# A nanobody against an HPr family phosphocarrier protein

The starting design is a nanobody (VHH) modelled against the helices of an HPr family phosphocarrier protein from Eubacteriales. Every structure and outcome here comes from computation, and nothing has been measured.

Target sequence: MKEYTYQVKNELGMHARPAGMFVKLAKQSQSVIEIQKGDKKVNVSRLLAVMGMGIRQGDTITLTVDGPDEEQVFPEVQKVCDEIL

Starting nanobody: QVQLVETGGGLVQTGGSLRLSCKASGRTSFVFAFGWFRQAPGKERDFVAKISVIGGSTTYADSVKGRFTISRDNASNMVYLLMNNLKPEDTAVYYCAAEDLLYGTDSDEDEYHYWGQGTQVTVSS

Backbone model:
């Protein structure tokens, strides 16, 4: 299992574009990708649940990647955070 | 932002082989799939083959299974289509395409955001 903690920089927060990118990564991978904010933890394949988390600029979130291809998937998750969020 | 350039097209006899190449350049970091498509004169563009960046899985149209092979070289950003046992019905302009996470939707459907200009493959009787 790989874990990445990130403070959101994008002023739109977790809007449809980054949420959709995480959905696409989850569907292309054999790993479970989850996002956590405080007590809320959601599988990123669930687009509406991710968007319903209320993730805003400045929030601290944690992404986890756990599965057989996590070593290949995790850098892609980090890139979405670093370059889009 | 991503440029795709196809090469390797040409004239070949029935039963022959040809290898197409597609060079991807520009901001390729969010490209997560490549595809080959073809368009015969007067026909719609048809899917040929797809390769995923993560894991390298491949998908083929039924009409080319067992004859065509898609492959990718990460180091050179090259995508290939090896075409064996060519038939006159394979005659078409062949396009390389790429799917990019930056422009992805929440849809399960494949969306190809970048396209090459195409390379002609002509298979004679």
């Amino acid at each position: 299992m790989k874990e990445y903690t990130y403070q959101v920089k994008n002023e739109l927060g977790m809007h449809a574009r980054p949420a959709g990118m995480f959905v696409k990564l989850a569907k292309q991978s054999q790993s479970v990708i989850e996002i956590q904010k405080g007590d809320k933890k959601v599988n990123v394949s669930r687009l509406l649940a991710v968007m319903g988390m209320g993730i805003r600029q400045g929030d601290t979130i944690t992404l986890t990647v756990d599965g057989p291809d996590e070593e290949q998937v995790f850098p892609e998750v980090q890139k979405v955070c670093d370059e889009i969020l | 932002q991503v440029q795709l350039v196809e090469t390797g097209g040409g004239l070949v006899q029935t039963g022959g082989s040809l290898r197409l190449s597609c060079k991807a350049s520009g901001r390729t970091s969010f490209v997560f799939a490549f595809g080959w498509f073809r368009q015969a004169p007067g026909k719609e563009r048809d899917f040929v083959a797809k390769i995923s960046v993560i894991g390298g899985s491949t998908t083929y149209a039924d009409s080319v299974k067992g004859r065509f092979t898609i492959s990718r070289d990460n180091a050179s950003n090259m995508v290939y289509l090896l075409m064996n046992n060519l038939k006159p019905e394979d005659t078409a302009v062949y396009y390389c395409a790429a799917e990019d996470l930056l422009y992805g939707t929440d849809s399960d459907e494949d969306e190809y955001h970048y396209w090459g200009q195409g390379t002609q493959v002509t298979v004679s009787s």

Numbering runs sequentially along each chain, without an antibody scheme. The binder's CDR1 sets Phe30 between two target helices and Phe32 against target Lys24 and Gln28, while CDR2 rests Ile54 on target Gln72 and Glu76. In CDR3, Leu101 and Leu102 cover target Met21, and Glu99 and Asp108 form salt bridges with target Lys24 and Lys27, respectively.

Each step mutates the binder and is compared with the parent sequence, the best design so far.

## Around target Lys24 and Gln28

Step 1. Binder Leu101 packs against target Met21, Lys24 and Leu25. What does changing leucine 101 to valine do?

Result: The ranking is about the same, and the parent sequence stays. The variant has no reliable pose, so how the shorter side chain fits is uncertain.

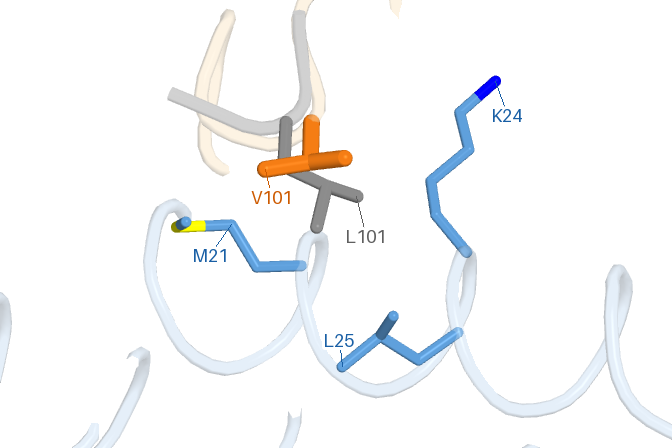
Leucine 101 to valine, laid onto the parent's pose by target Met21, Lys24 and Leu25, with the old side chain gray, the new one orange and target residues blue. Throughout, dashed lines are the polar contacts of just the one model drawn; only those that persist from model to model count as bonds in the text.

Step 2. Binder Phe32 lies on target Lys24 and Gln28, while Ser52 has no steady contact. What follows from phenylalanine 32 to threonine with serine 52 to asparagine?

Result: The pair ranks worse and is dropped. No dependable pose emerges. Losing the ring's packing may be responsible, but this step cannot separate the mutations.

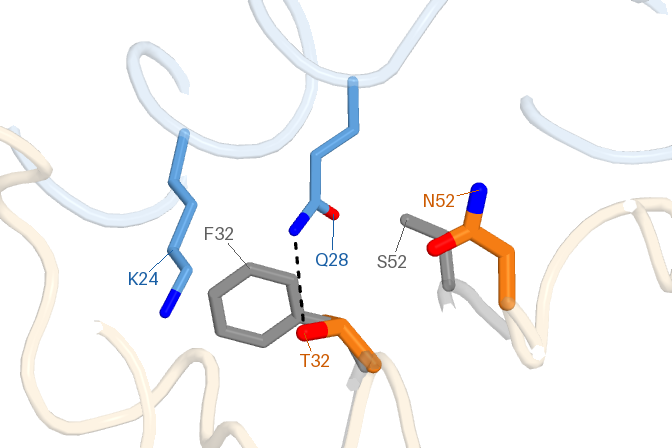
Phenylalanine 32 to threonine and serine 52 to asparagine, with target Lys24 and Gln28.

Step 3. Binder Ala33 makes no consistent contact with the target. How does alanine 33 to isoleucine fare?

Result: It ranks better and becomes the parent sequence. Ile33 packs on target Gln28, probably covering surface that alanine cannot reach. Binder Ile54 also gains target Val73, and the backbone hydrogen bonding now links binder Ser107 with target Lys27.

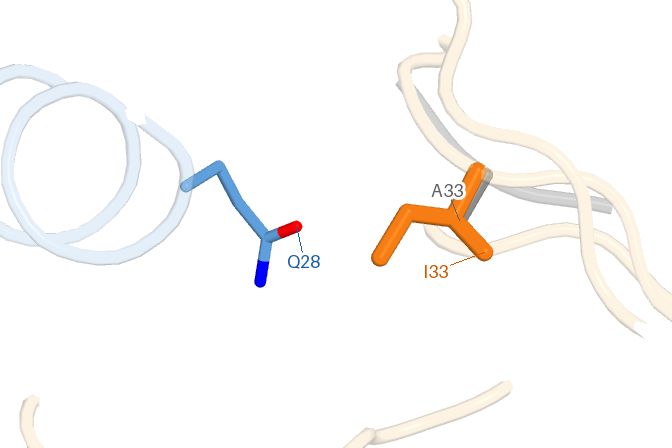
Alanine 33 to isoleucine, beside target Gln28.

Step 4. Binder Ile33 rests on target Gln28, and Gly55 grazes target Gln72. What about isoleucine 33 to glutamine with glycine 55 to threonine?

Result: The variant ranks better, and both mutations are carried forward. Thr55 packs against Asp69 in a target loop, Gln33 only brushes Gln28, and binder Ser107 loses its bond to Lys27. The new loop contact may outweigh those losses, though neither mutation can be credited alone.

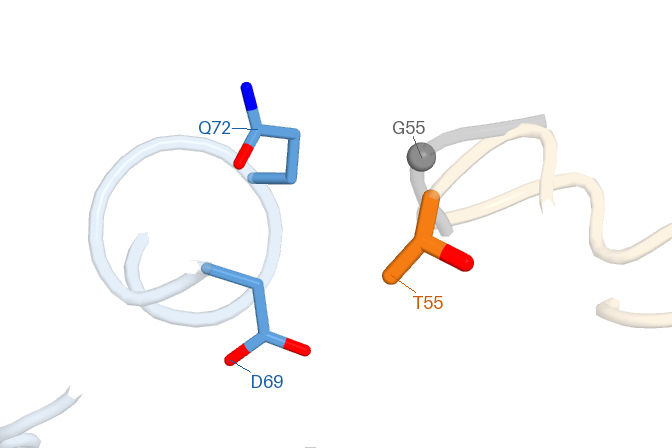
Glycine 55 to threonine, with target Asp69 and Gln72.

## The aromatic residues and their neighbours

Step 5. Binder Phe30 nestles among target Met21, Lys79, Val80, Glu83 and Ile84, and Ile54 meets target Gln72, Val73 and Glu76. What comes of phenylalanine 30 to lysine with isoleucine 54 to leucine?

Result: This ranks far worse and is discarded. The pose becomes uncertain. Putting a charge into a largely hydrophobic site is the likelier cause, although Leu54 may contribute.

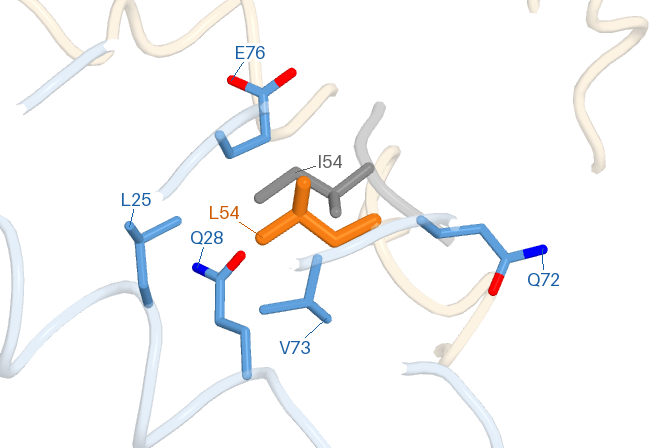
Isoleucine 54 to leucine, with target Leu25, Gln28, Gln72, Val73 and Glu76.

Step 6. Binder Phe32 still covers target Lys24 and Gln28. What does phenylalanine 32 to threonine do by itself?

Result: The design ranks worse, so Phe32 stays. Thr32 and binder Glu99 hydrogen-bond to target Gln28, while target Lys24 gains a backbone hydrogen bond with binder Glu109 and a salt bridge with binder Glu111. These polar links apparently fail to replace a broad ring lying along the target's side chains.

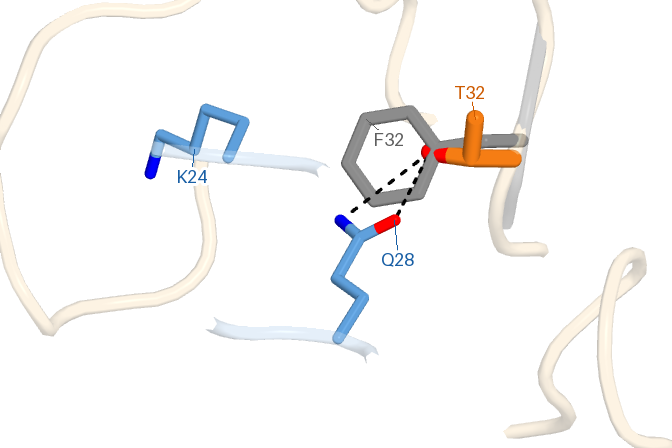
Phenylalanine 32 to threonine, against target Lys24 and Gln28.

Step 7. Binder Thr105 skims target Gly20, Val23 and Lys24. Does threonine 105 to serine matter?

Result: The ranking hardly moves, and Thr105 is retained. Serine skims the same residues, suggesting that threonine's extra methyl group does little here.

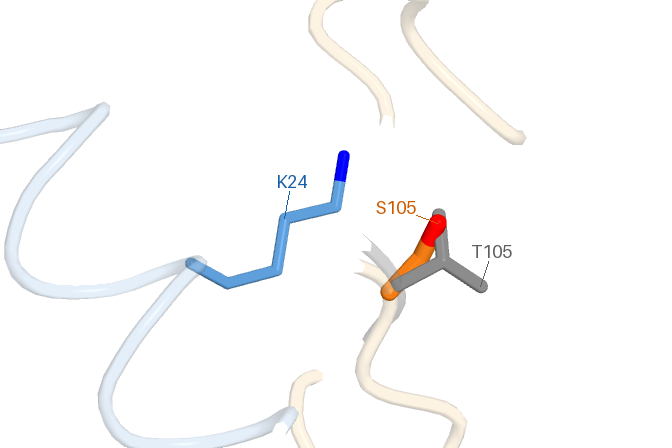
Threonine 105 to serine, near target Lys24.

Step 8. The ring of binder Phe32 sits against target Lys24 and Gln28. What is the effect of phenylalanine 32 to glutamate?

Result: It ranks far worse and is rejected, with no trustworthy pose. Glutamate could in principle pair with Lys24, but binder Glu99 already does. As with threonine, the lost ring probably matters, and crowded negative charges may add to the cost.

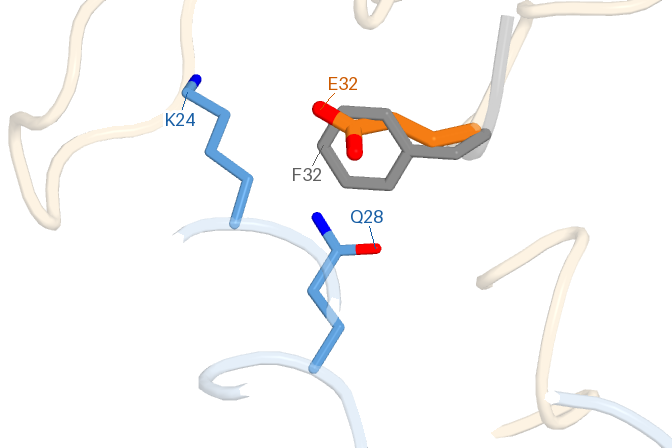
Phenylalanine 32 to glutamate, with target Lys24 and Gln28.

Step 9. Binder Tyr103 has no lasting contact with the target. What happens with tyrosine 103 to phenylalanine?

Result: The mutation ranks better and joins the parent sequence. Phe103 has no steady target contact either, so the contacts do not explain why removing the hydroxyl helps.

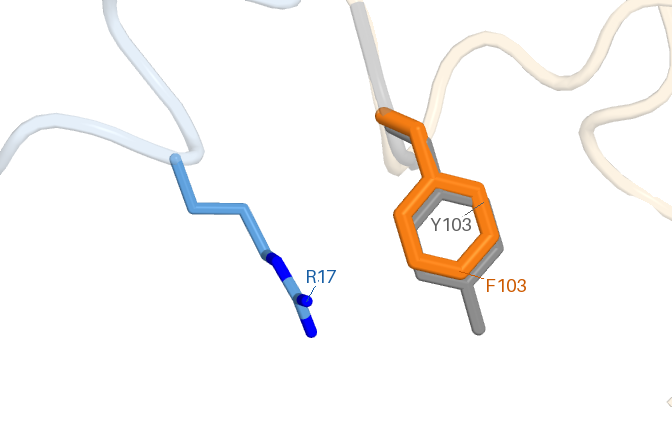
Tyrosine 103 to phenylalanine, shown with target Arg17.

Step 10. Binder Phe30 sits between target Met21 on one helix and Lys79, Val80, Glu83 and Ile84 on another. How does phenylalanine 30 to methionine compare?

Result: It ranks far worse, leaving Phe30 in place. The model cannot place the binder with confidence. Methionine is hydrophobic but flexible, which suggests that this site needs the shape of a flat, rigid ring.

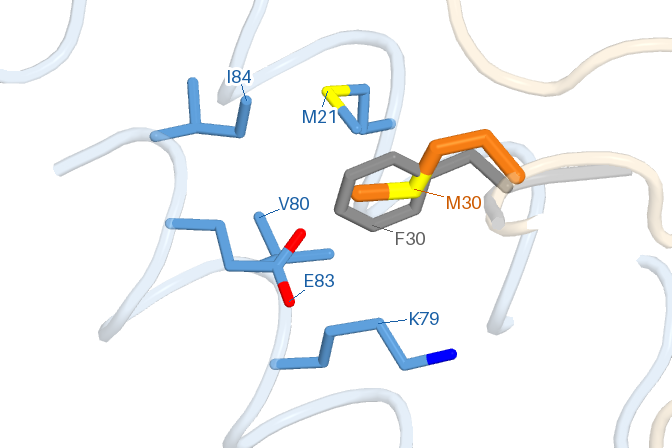
Phenylalanine 30 to methionine, among target Met21, Lys79, Val80, Glu83 and Ile84.

## Along CDR3

Step 11. Binder Leu101 contacts target Met21, Lys24 and Leu25. Where does leucine 101 to methionine lead?

Result: The variant ranks far worse and is set aside. Met101 keeps Met21 and Leu25 but loses Lys24, while binder Phe30 leaves target Val80 and binder Ile54 leaves target Gln72. Hydrogen bonds appear from binder Gln33 and Ser52 to target Gln28, and between Ser107 and target Lys27. Since the shorter valine ranks level with leucine, methionine's length may be pushing the interface out of position.

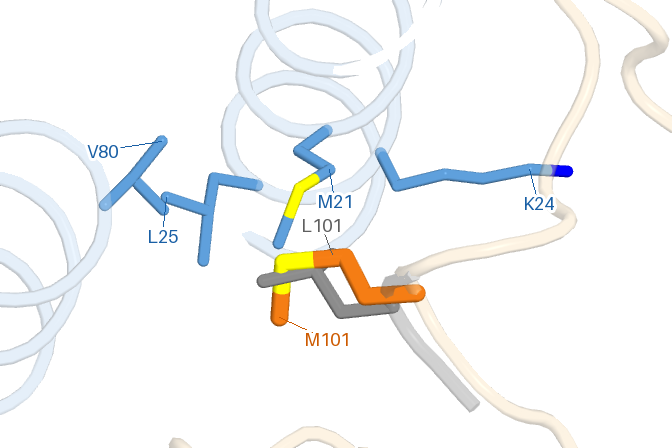
Leucine 101 to methionine, with target Met21, Lys24, Leu25 and Val80.

Step 12. Binder Thr105 lightly touches target Gly20, Val23 and Lys24, and Ser107 has a backbone hydrogen bond with Lys24. What about threonine 105 to asparagine with serine 107 to valine?

Result: Together they rank far worse, and neither is kept. Asn105 has no steady contact, while Val107 packs on Gly20 and Val23 and shifts its backbone bond to target Lys27. Binder Asp106 switches its own from Lys27 to Lys24, binder Glu109 also bonds to Lys24, and binder Gln33 bonds to target Gln28. The loop seems to settle less favorably, through either mutation or both.

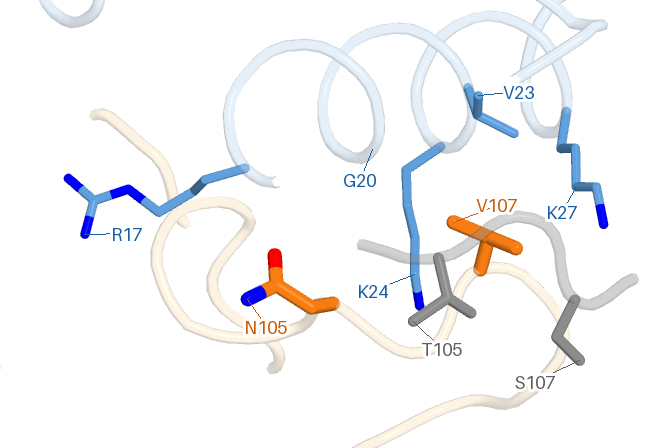
Threonine 105 to asparagine and serine 107 to valine, with target Arg17, Gly20, Val23, Lys24 and Lys27.

Step 13. Binder Phe30 occupies its site by target Met21, Val80 and Ile84. Binder Asp106 packs on target Leu47 and has a backbone hydrogen bond with target Lys27. How do phenylalanine 30 to isoleucine and aspartate 106 to threonine fare?

Result: They rank far worse and are dropped. No convincing pose is found. Losing the ring would fit the methionine result, but Thr106 may share responsibility.

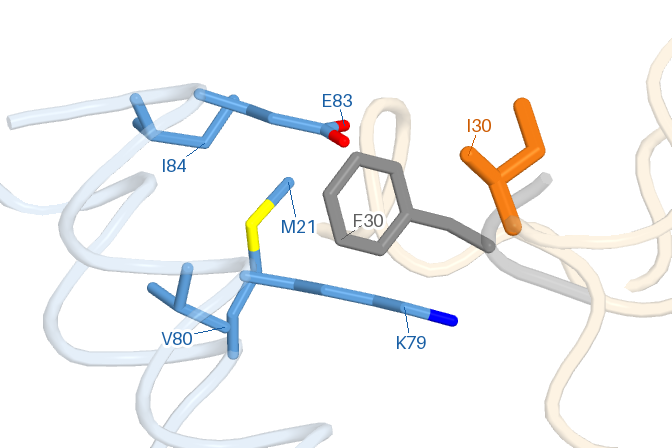
Phenylalanine 30 to isoleucine, among target Met21, Lys79, Val80, Glu83 and Ile84.

Step 14. Binder Glu99 forms a salt bridge with target Lys24, and Asp106 meets target Lys27 and Leu47. What follows from glutamate 99 to aspartate with aspartate 106 to tyrosine?

Result: The parent sequence stands, as this pair ranks far worse. Asp99 keeps the salt bridge and Tyr106 still packs on Leu47, but the backbone bonds linking binder position 106 to Lys27 and Ser107 to Lys24 disappear. Binder Gln33 and Ser52 gain hydrogen bonds to target Gln28. Either the bulky tyrosine or the shorter acid could be displacing CDR3.

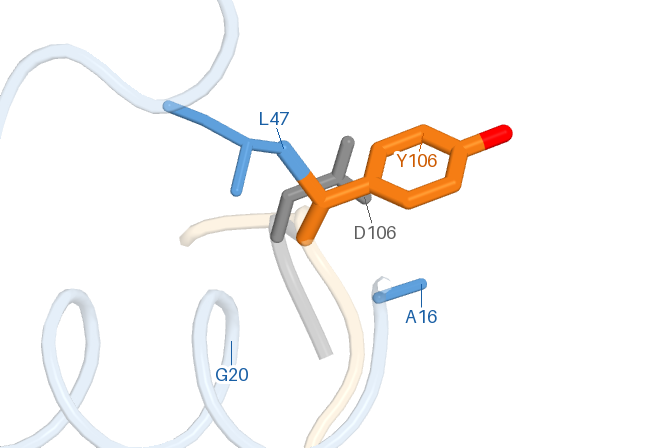
Aspartate 106 to tyrosine, with the old binder laid onto the new pose near target Ala16, Gly20 and Leu47.

## The CDR2 edge

Step 15. Binder Ser52 holds no steady target contact in the parent sequence. What does serine 52 to asparagine do alone?

Result: It ranks better and is adopted. Asn52 hydrogen-bonds to target Gln28, which its longer amide side chain probably reaches more readily. Binder Glu109 gains a backbone bond with target Lys24, while Ile54 loses target Gln72. This points to Thr32 as the likely liability in step 2, though the parent differs.

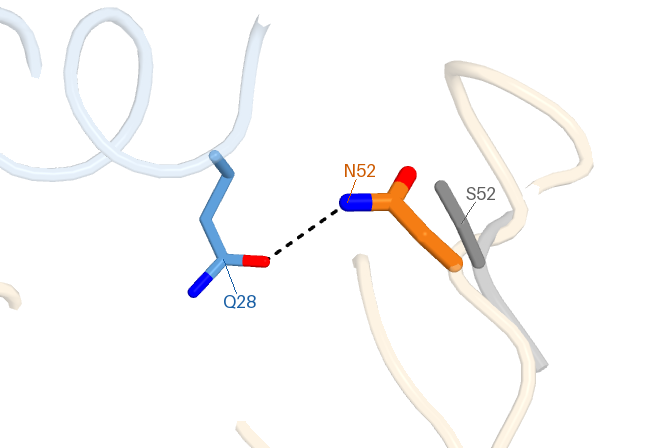
Serine 52 to asparagine, beside target Gln28.

Step 16. Binder Thr55 now only grazes target Gln28, Asp69, Gln72 and Val73. What does threonine 55 to arginine change?

Result: The two rank about equally, so Thr55 remains. Arg55 packs on target Gln30 and Asp69, hydrogen-bonding to the first and forming a salt bridge with the second, and binder Ile54 regains target Gln72. Water exposure and the cost of ordering a long side chain may offset these gains.

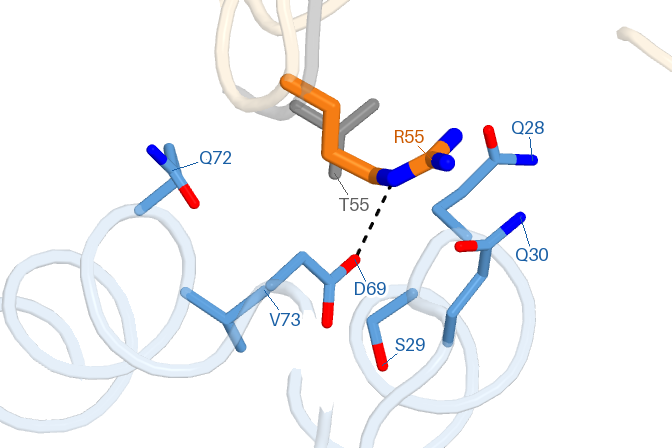
Threonine 55 to arginine, with target Gln28, Ser29, Gln30, Asp69, Gln72 and Val73.

## What the target wants

The best design comes from step 15 and ranks far better than the start, with a confidently predicted interface. It carries alanine 33 to glutamine, serine 52 to asparagine, glycine 55 to threonine and tyrosine 103 to phenylalanine.

Final nanobody: QVQLVETGGGLVQTGGSLRLSCKASGRTSFVFQFGWFRQAPGKERDFVAKINVITGSTTYADSVKGRFTISRDNASNMVYLLMNNLKPEDTAVYYCAAEDLLFGTDSDEDEYHYWGQGTQVTVSS

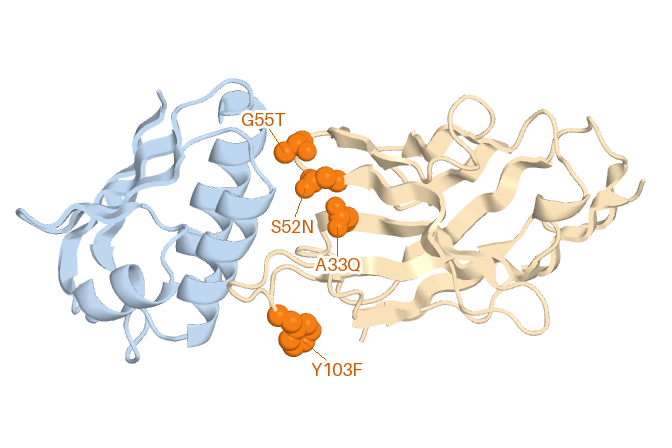
The whole final complex, with the target pale blue, the binder pale orange and side chains that differ from the start as orange spheres.

The predictions favor aromatic rings at binder positions 30 and 32, the first against target Met21, Val80 and Ile84, the second across target Lys24 and Gln28. Position 101 suits a compact, branched hydrophobic residue such as leucine, and position 52 an amide that reaches target Gln28. Phenylalanine is preferred to tyrosine at 103 for unclear reasons, while 55 tolerates arginine and 105 serine.

The favored design also keeps binder Glu99 and Asp108 paired with target Lys24 and Lys27, and backbone bonds linking Asp106, Ser107 and Glu109 to those lysines, though none of these residues is tested alone. The predictions argue against replacing either CDR1 ring, putting methionine at 101, or accepting extra polar contacts at the expense of close packing.